Researcher: The target is a DUF2383 domain-containing protein from Verrucomicrobiaceae: MNDPEACIHACNKLLRGELTAIETYMHVIGNCDEQVVVHTLDRIRGDHEQNANILRFQLSALGAVPDAGSDIWGAVKQTMENAAALLSDVSAITALISSERTRIREYENALLNPDLKEEIKVRLRDENLPRLRDHVVSLEVVTGR

The starting minibinder is: LREWLRNNMPTDPDSAFVYVLLLAQAIDEADGDPEAMAELRELLAQLQEKVAEFQEERRRRNQ

The predicted pose of the binder on its target:
């Protein structure tokens, strides 16, 4: 018998991570003048939107109410924006790669989490996680050329 | 994670961006723990001061 609160908590953690990624890409894109790079980053941001939507759907199916934002998240977003403006393009892409790898590890840990429903794990393994792995490849191409 | 954040306040702008991403993750994990949240708020305030310092330095060097 699953612990529904633990399952909801696991999904919310992943969702918060995807929302953070979306904000991160928005700020990096806003400070980038290279259209080829912007196009790549915007595509990846769209993938994070899709990942977030999958998680929102799973949370709704579990009967979870969307978490109301707290004041701390506004301060986090502002700090992220300010810090992103200080990055060089190369440093920004390198930080994004690191962030994607951290996200990958969080998804891999979620797949091993006994509190997460198997139905949800199948979606994450087949949809969310492969997108993140593709992001690392795409970002490495942008910086490694 | 909170202990690492406590001991690794950024000393350069590139580290600040990664730090705020890790701080966001720690905040998400601390949901429902008021003492953890209070510490994370303090770290965030310290980071904001550091970022402001980095912003001022960037302006001087680029202008």

Modeller: All structures and outcomes here are computed, with each design judged at its predicted interface, and none is measured.

Researcher: What does P13V/V51M/R58M do? The binder's Pro13 and Arg58 rest on target Leu86, Arg58 also hydrogen-bonds to its backbone, and Val51 meets target Asn82 and Ala83.

Modeller: The variant is predicted to weaken binding. Val13 and Met51 keep the old contacts, but Met58 only grazes Leu86. Methionine's side chain cannot donate the hydrogen bond, a possible cause, though the edits are not separated.

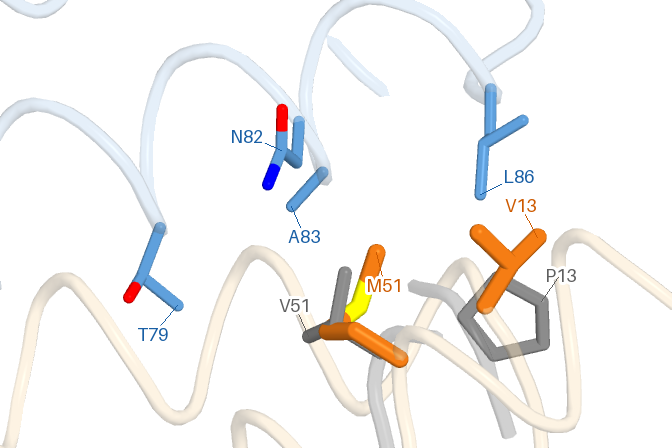
V51M and P13V near target Asn82, Ala83 and Leu86, with old side chains gray, new ones orange and target residues blue. In every panel, a dashed line is a polar contact in that particular model; only those that persist from model to model count as bonds in the text.

Researcher: And A16I/Q25L/Q55R? Ala16 brushes target Ala83, Gln25 brushes target Thr102 and Glu106, and Gln55 lies against target Asn82 and Leu86.

Modeller: Predicted binding weakens. Ile16 settles against Ala83, Leu25 against Glu106, and Arg55 hydrogen-bonds to the Asn82 backbone. However, binder Pro13, Asp14 and Val20 lose packing against target Leu86, Leu87 and Thr79, respectively, which may outweigh those gains.

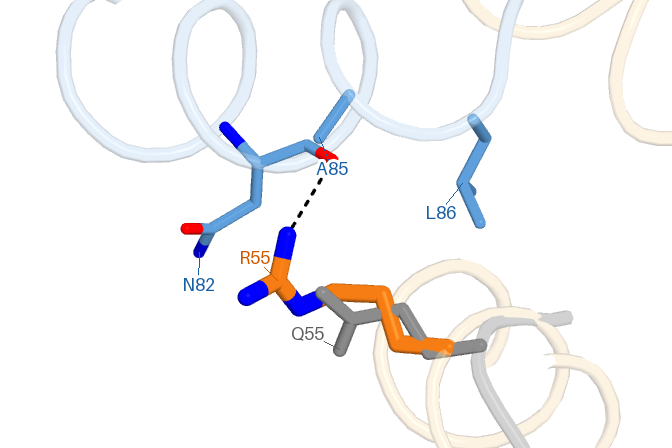
Q55R beside target Asn82, Ala85 and Leu86.

Researcher: What about R58K, at the arginine that touches target Leu86 and bonds to its backbone?

Modeller: Predicted binding is essentially unchanged, and the parent sequence stays. Lys58 still touches Leu86 and bonds to the target's Ala85 backbone instead. Another long hydrogen-bond donor seems able to do the job.

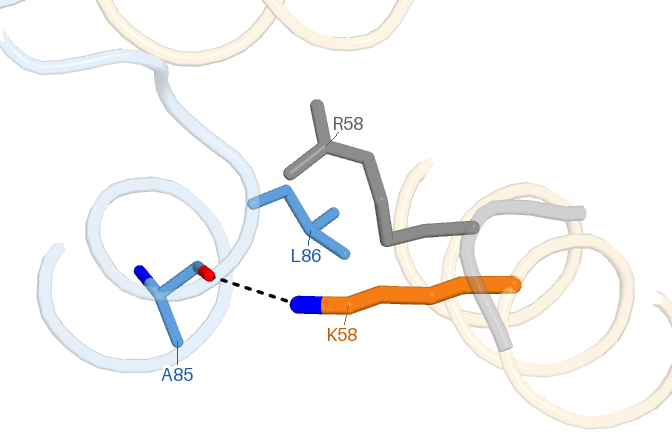
R58K beside target Ala85 and Leu86.

Researcher: How does A16L/M37I fare? Ala16 and Met37 make only glancing contact, with target Ala83 and Ile72 respectively.

Modeller: It is predicted to strengthen binding and becomes the parent sequence. Both new residues still touch lightly, with Leu16 also reaching target Leu86. Binder Phe17 gains contact with target Met80, but binder Leu21 loses it, and binder Asp14 loses its hydrogen bond to target Ser91. These shifts don't clearly explain the gain.

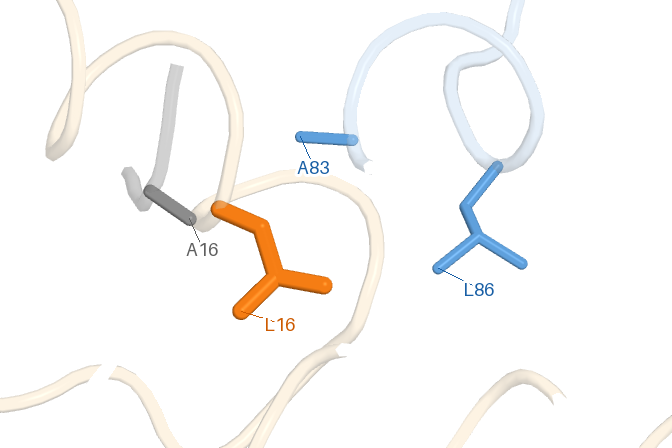
A16L near target Ala83 and Leu86.

Researcher: What happens with V20A/L21Q/E29F? Val20 sits against target Thr79 and Met80, Leu21 against target Thr24 and Ala95, and Glu29 has no lasting partner.

Modeller: The prediction is weaker binding. Ala20 keeps only Met80, Gln21 hydrogen-bonds to target Ser99, and Phe29 finds no partner. Binder Phe17 also loses target Val28. Shrinking one nonpolar side chain and making its neighbour polar probably loosens the packing.

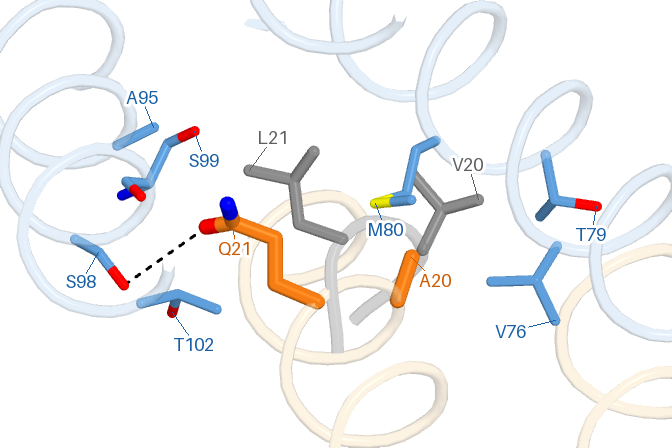
L21Q and V20A near target Thr79, Met80, Ala95 and Ser99.

Researcher: And F17K? Phe17 is surrounded by target Thr24, Val28, Met80, Ala83, Ala84, Leu87 and Ala95.

Modeller: This is predicted to weaken binding severely. The complex has no reliable modelled arrangement, so no new contacts can be assigned. That largely nonpolar pocket likely suits an aromatic ring and offers little to compensate a buried charge.

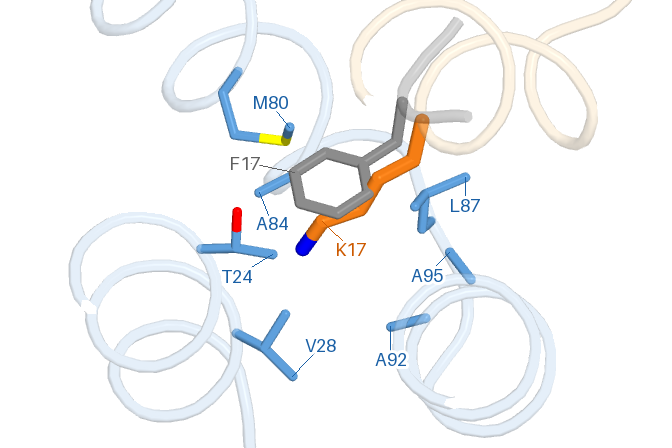
F17K with target Thr24, Val28, Met80, Leu87 and Ala95.

Researcher: What comes of L21M/R41F? Leu21 touches target Thr24 and Ala95, while Arg41 leans on target Ile72 and forms a salt bridge with target Asp71.

Modeller: Predicted binding weakens sharply. Met21 trades Thr24 for target Ser99, and Phe41 keeps Ile72 but cannot pair with Asp71. The missing salt bridge is a plausible cause, although Met21 may contribute.

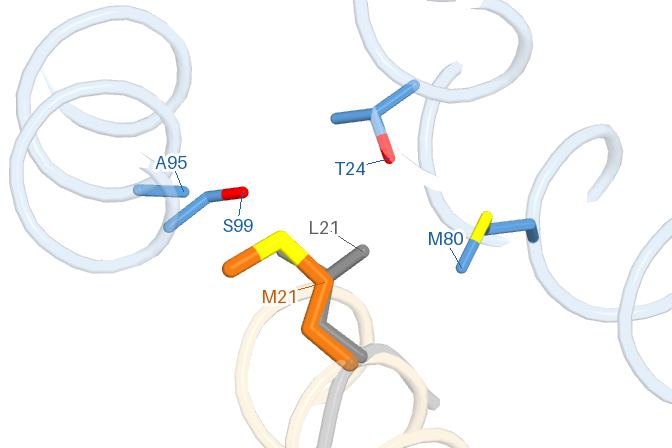
L21M near target Thr24, Ala95 and Ser99.

Researcher: How about D14P? In the parent sequence, Asp14 hydrogen-bonds to the backbone of target Ser88.

Modeller: That edit is predicted to weaken binding. Pro14 nestles against target Leu87 and Ser91, but the hydrogen bond is gone. In this sequence, the added packing apparently does not make up for it.

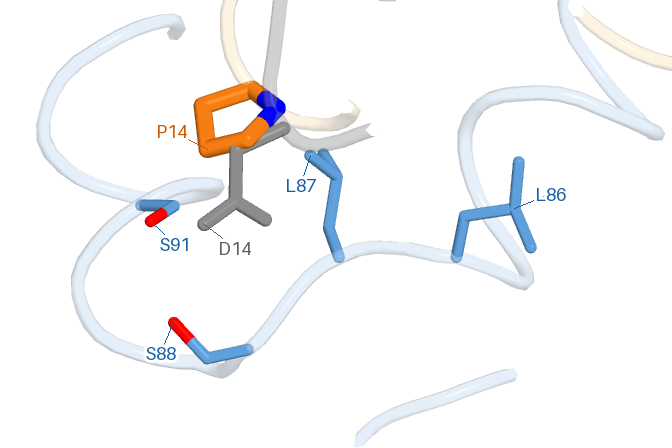
D14P beside target Leu87, Ser88 and Ser91.

Researcher: What does D14L/F17V/D28Q give? Asp14 bonds to target Ser88, Phe17 fills the nonpolar pocket, and Asp28 forms a salt bridge with target Arg16.

Modeller: Weaker binding is predicted. Leu14 meets target Ser91, Thr94 and Ala95, and Gln28 lies against target Lys13, Arg16 and Trp73 without the salt bridge. Val17 no longer reaches target Thr24, Val28 or Ala84. An underfilled pocket may be responsible, though the other edits also give up polar bonds.

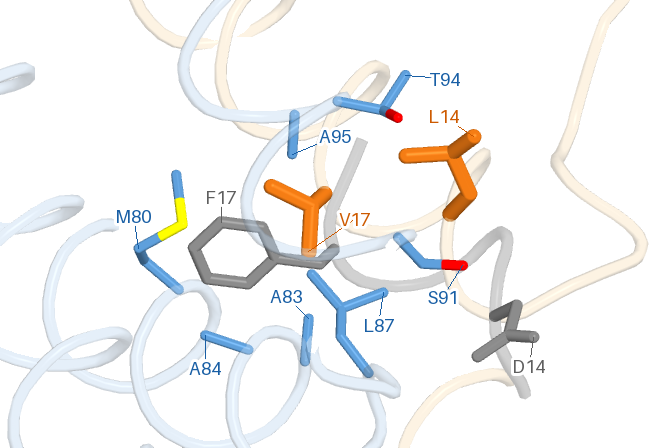
F17V and D14L near target Met80, Leu87, Ser91 and Ala95.

Researcher: And D28N, at the aspartate paired with target Arg16?

Modeller: It is predicted to strengthen binding, so it joins the parent sequence. Asn28 gives up the salt bridge, but rests against Arg16 and target Trp73 and hydrogen-bonds to the backbone of target Lys13. Asparagine is about the size of aspartate, yet its amide can donate a hydrogen bond, which may suit this spot better than a charge.

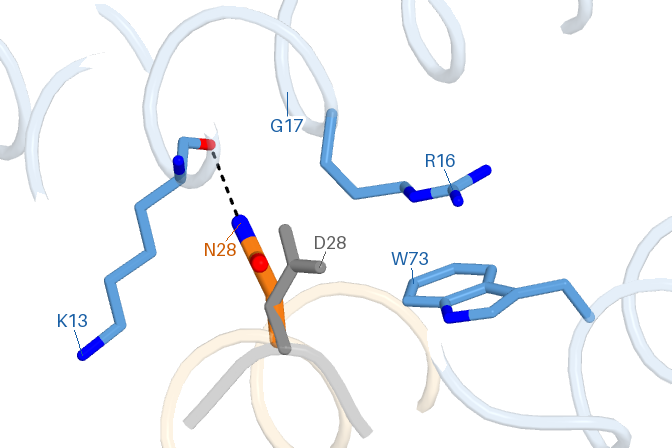
D28N among target Lys13, Arg16 and Trp73.

Researcher: What is the effect of N28W/F54W? Asn28 has those contacts with target Lys13, Arg16 and Trp73, and Phe54 skims target Leu86.

Modeller: The pair is predicted to weaken binding greatly. Trp28 keeps Arg16 and Trp73 and bonds to Arg16 through its own backbone, but loses the Lys13 bond. Trp54 presses more fully on Leu86. The lost bond or the added bulk could be the cost, but the contacts don't account for its size.

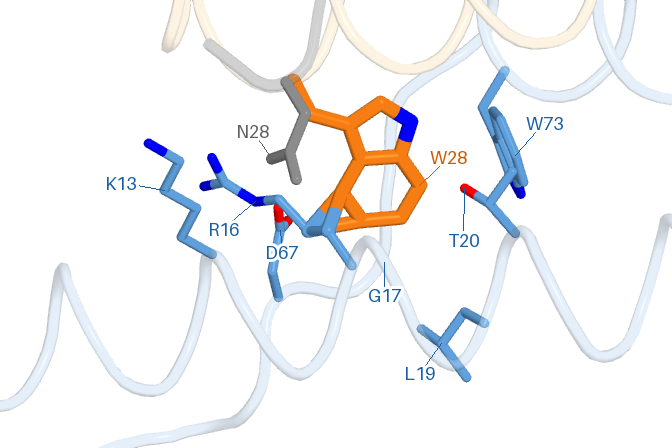
N28W near target Lys13, Arg16 and Trp73.

Researcher: What about S15A? Ser15 has no persistent contact with the target.

Modeller: Predicted binding hardly moves, and the edit is not kept. Ala15 has no steady partner either, so the interface probably depends little on this side chain.

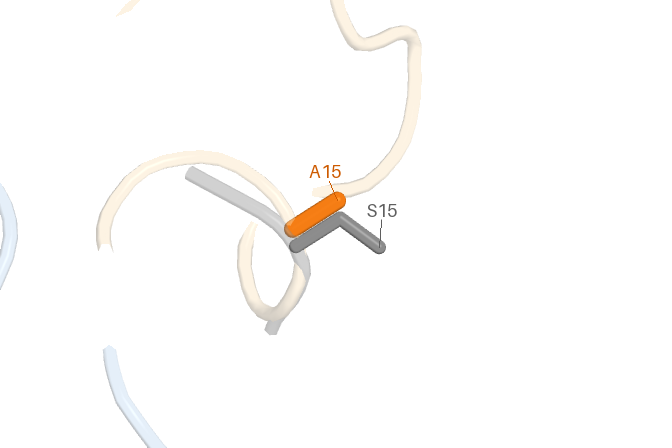
S15A, with no target residue near enough to be drawn.

Researcher: How does W4Y/D14P/R58K do? Trp4 has no regular target partner. Asp14 now hydrogen-bonds to target Ser88 and touches target Ser91, while Arg58 bonds to the target's Ala85 backbone and touches its Leu86.

Modeller: Binding is predicted to stay about level, leaving the parent sequence in place. Tyr4 has no partner, Pro14 meets target Leu87 and Ser91, and Lys58 keeps the Ala85 bond. Binder Pro13 and Phe54 gain packing against Leu86 as Lys58 loses it, so gains and losses may cancel.

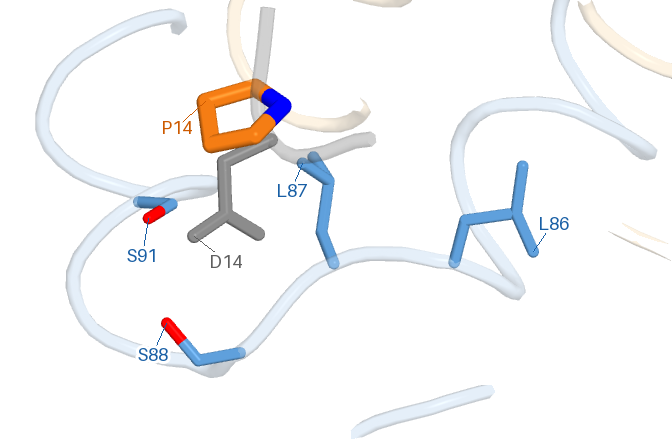
D14P near target Leu86, Leu87, Ser88 and Ser91.

Researcher: And D14P/V18R? Asp14 contacts target Ser88 and Ser91, and Val18 rests on target Ala95.

Modeller: No real change in binding is predicted, and neither edit is kept. Pro14 again meets target Leu87 and Ser91, while Arg18 has no stable target contact. This suggests that Val18's contact with Ala95 is dispensable.

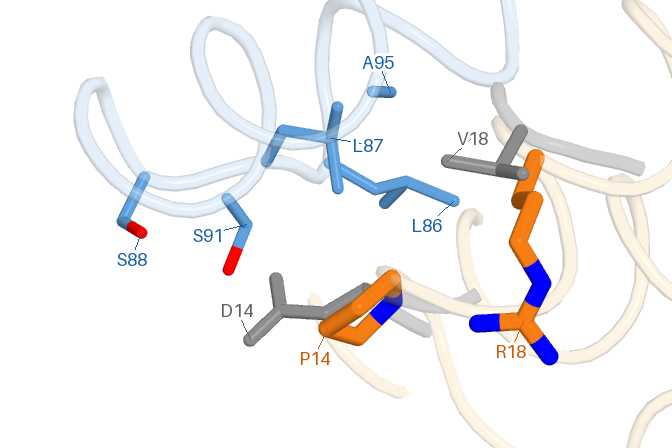
D14P and V18R near target Leu87, Ser91 and Ala95.

Researcher: What follows from A24G/N28H/R41Q? Ala24 sits on target Trp73, Asn28 bonds to target Lys13 beside Arg16 and Trp73, and Arg41 pairs with target Asp71 beside Ile72.

Modeller: Much weaker binding is predicted. Gly24 scarcely reaches Trp73, His28 touches Lys13 and Trp73 without the hydrogen bond, and Gln41 keeps only Ile72. Any of these could matter, and glycine may also destabilize the helix. As with R41F, losing the Asp71 salt bridge accompanies a large drop.

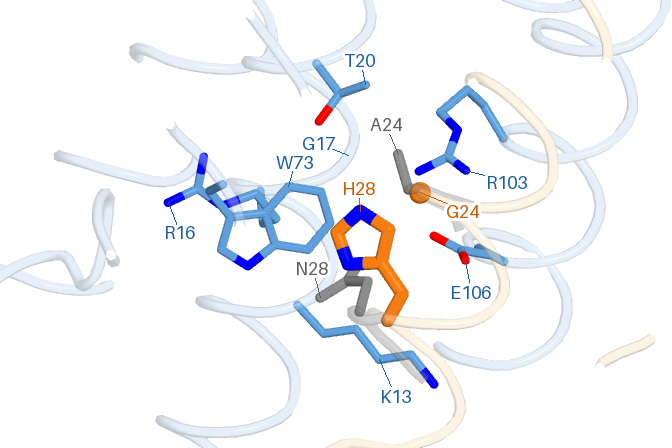
N28H and A24G near target Lys13, Arg16 and Trp73.

Researcher: What does D14P/S15A/L16G do? Asp14 contacts target Ser88 and Ser91, Ser15 has no steady partner, and Leu16 grazes target Ala83 and Leu86.

Modeller: The variant is predicted to strengthen binding and becomes the parent sequence. Pro14 lies against target Leu87 and Ser91, Ala15 stays clear, and Gly16 only brushes Ala83. Binder Pro13 and Val51 gain packing against Leu86 and Ala83, respectively. Similar contacts appeared with Pro14 before without a gain, so they don't explain this one. Removing Leu16's bulk might help this end of the helix settle, but that edit is never tried alone.

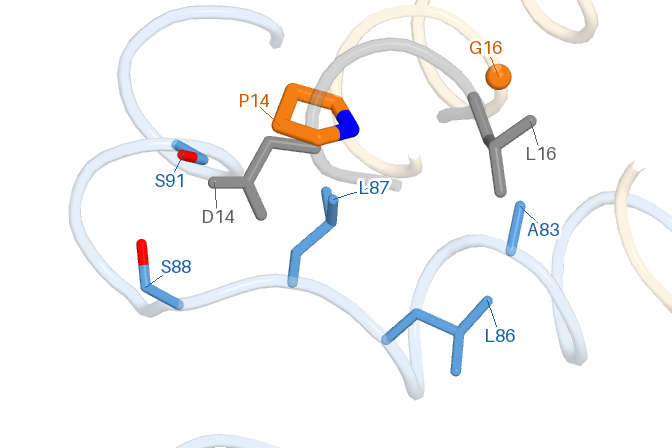
D14P and L16G near target Ala83, Leu86, Leu87 and Ser91.

Researcher: Which design is best overall?

Modeller: That last variant, which carries D14P/S15A/A16G/D28N/M37I relative to the start. It is predicted to bind far more strongly than the starting design, with a confidently modelled interface: LREWLRNNMPTDPPAGFVYVLLLAQAINEADGDPEAIAELRELLAQLQEKVAEFQEERRRRNQ

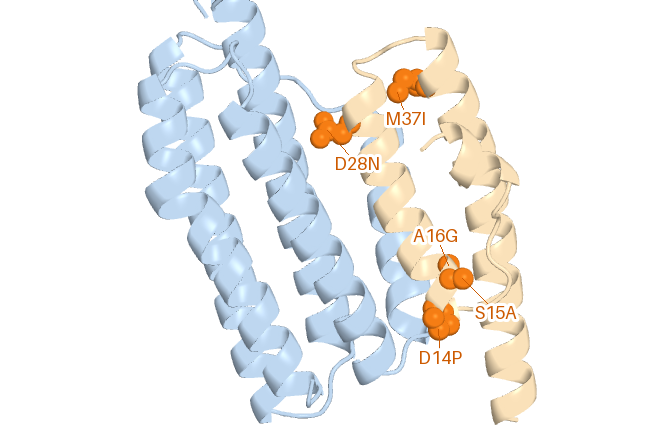
The whole final complex, with the target pale blue, the binder pale orange and side chains that differ from the start as orange spheres.

Researcher: What does this target want from a binder?

Modeller: The predictions favor a nonpolar core on the binder's second helix: Phe17 in the pocket lined by target Val28, Ala84, Leu87 and Ala95, supported by Val20 and Leu21, with Ala24 and Ile27 against target Trp73. On the binder's third helix, Leu44, Leu47 and Gln48 gather around target Thr79, though they are never varied.

Around that core, they favor a compact amide at binder position 28, bonding to the target's Lys13 backbone, and arginine or lysine at 58, near target Ala85 and Leu86. Binder Arg41 opposite target Asp71 looks worth keeping, although it is only changed alongside other edits. Pro14 is favored in combination with Ala15 and Gly16.

The clearest thing to avoid is lysine in the Phe17 pocket. Combined edits also caution against smaller side chains at binder positions 17, 20 and 24, bulky rings at 28, and a neutral residue at 41.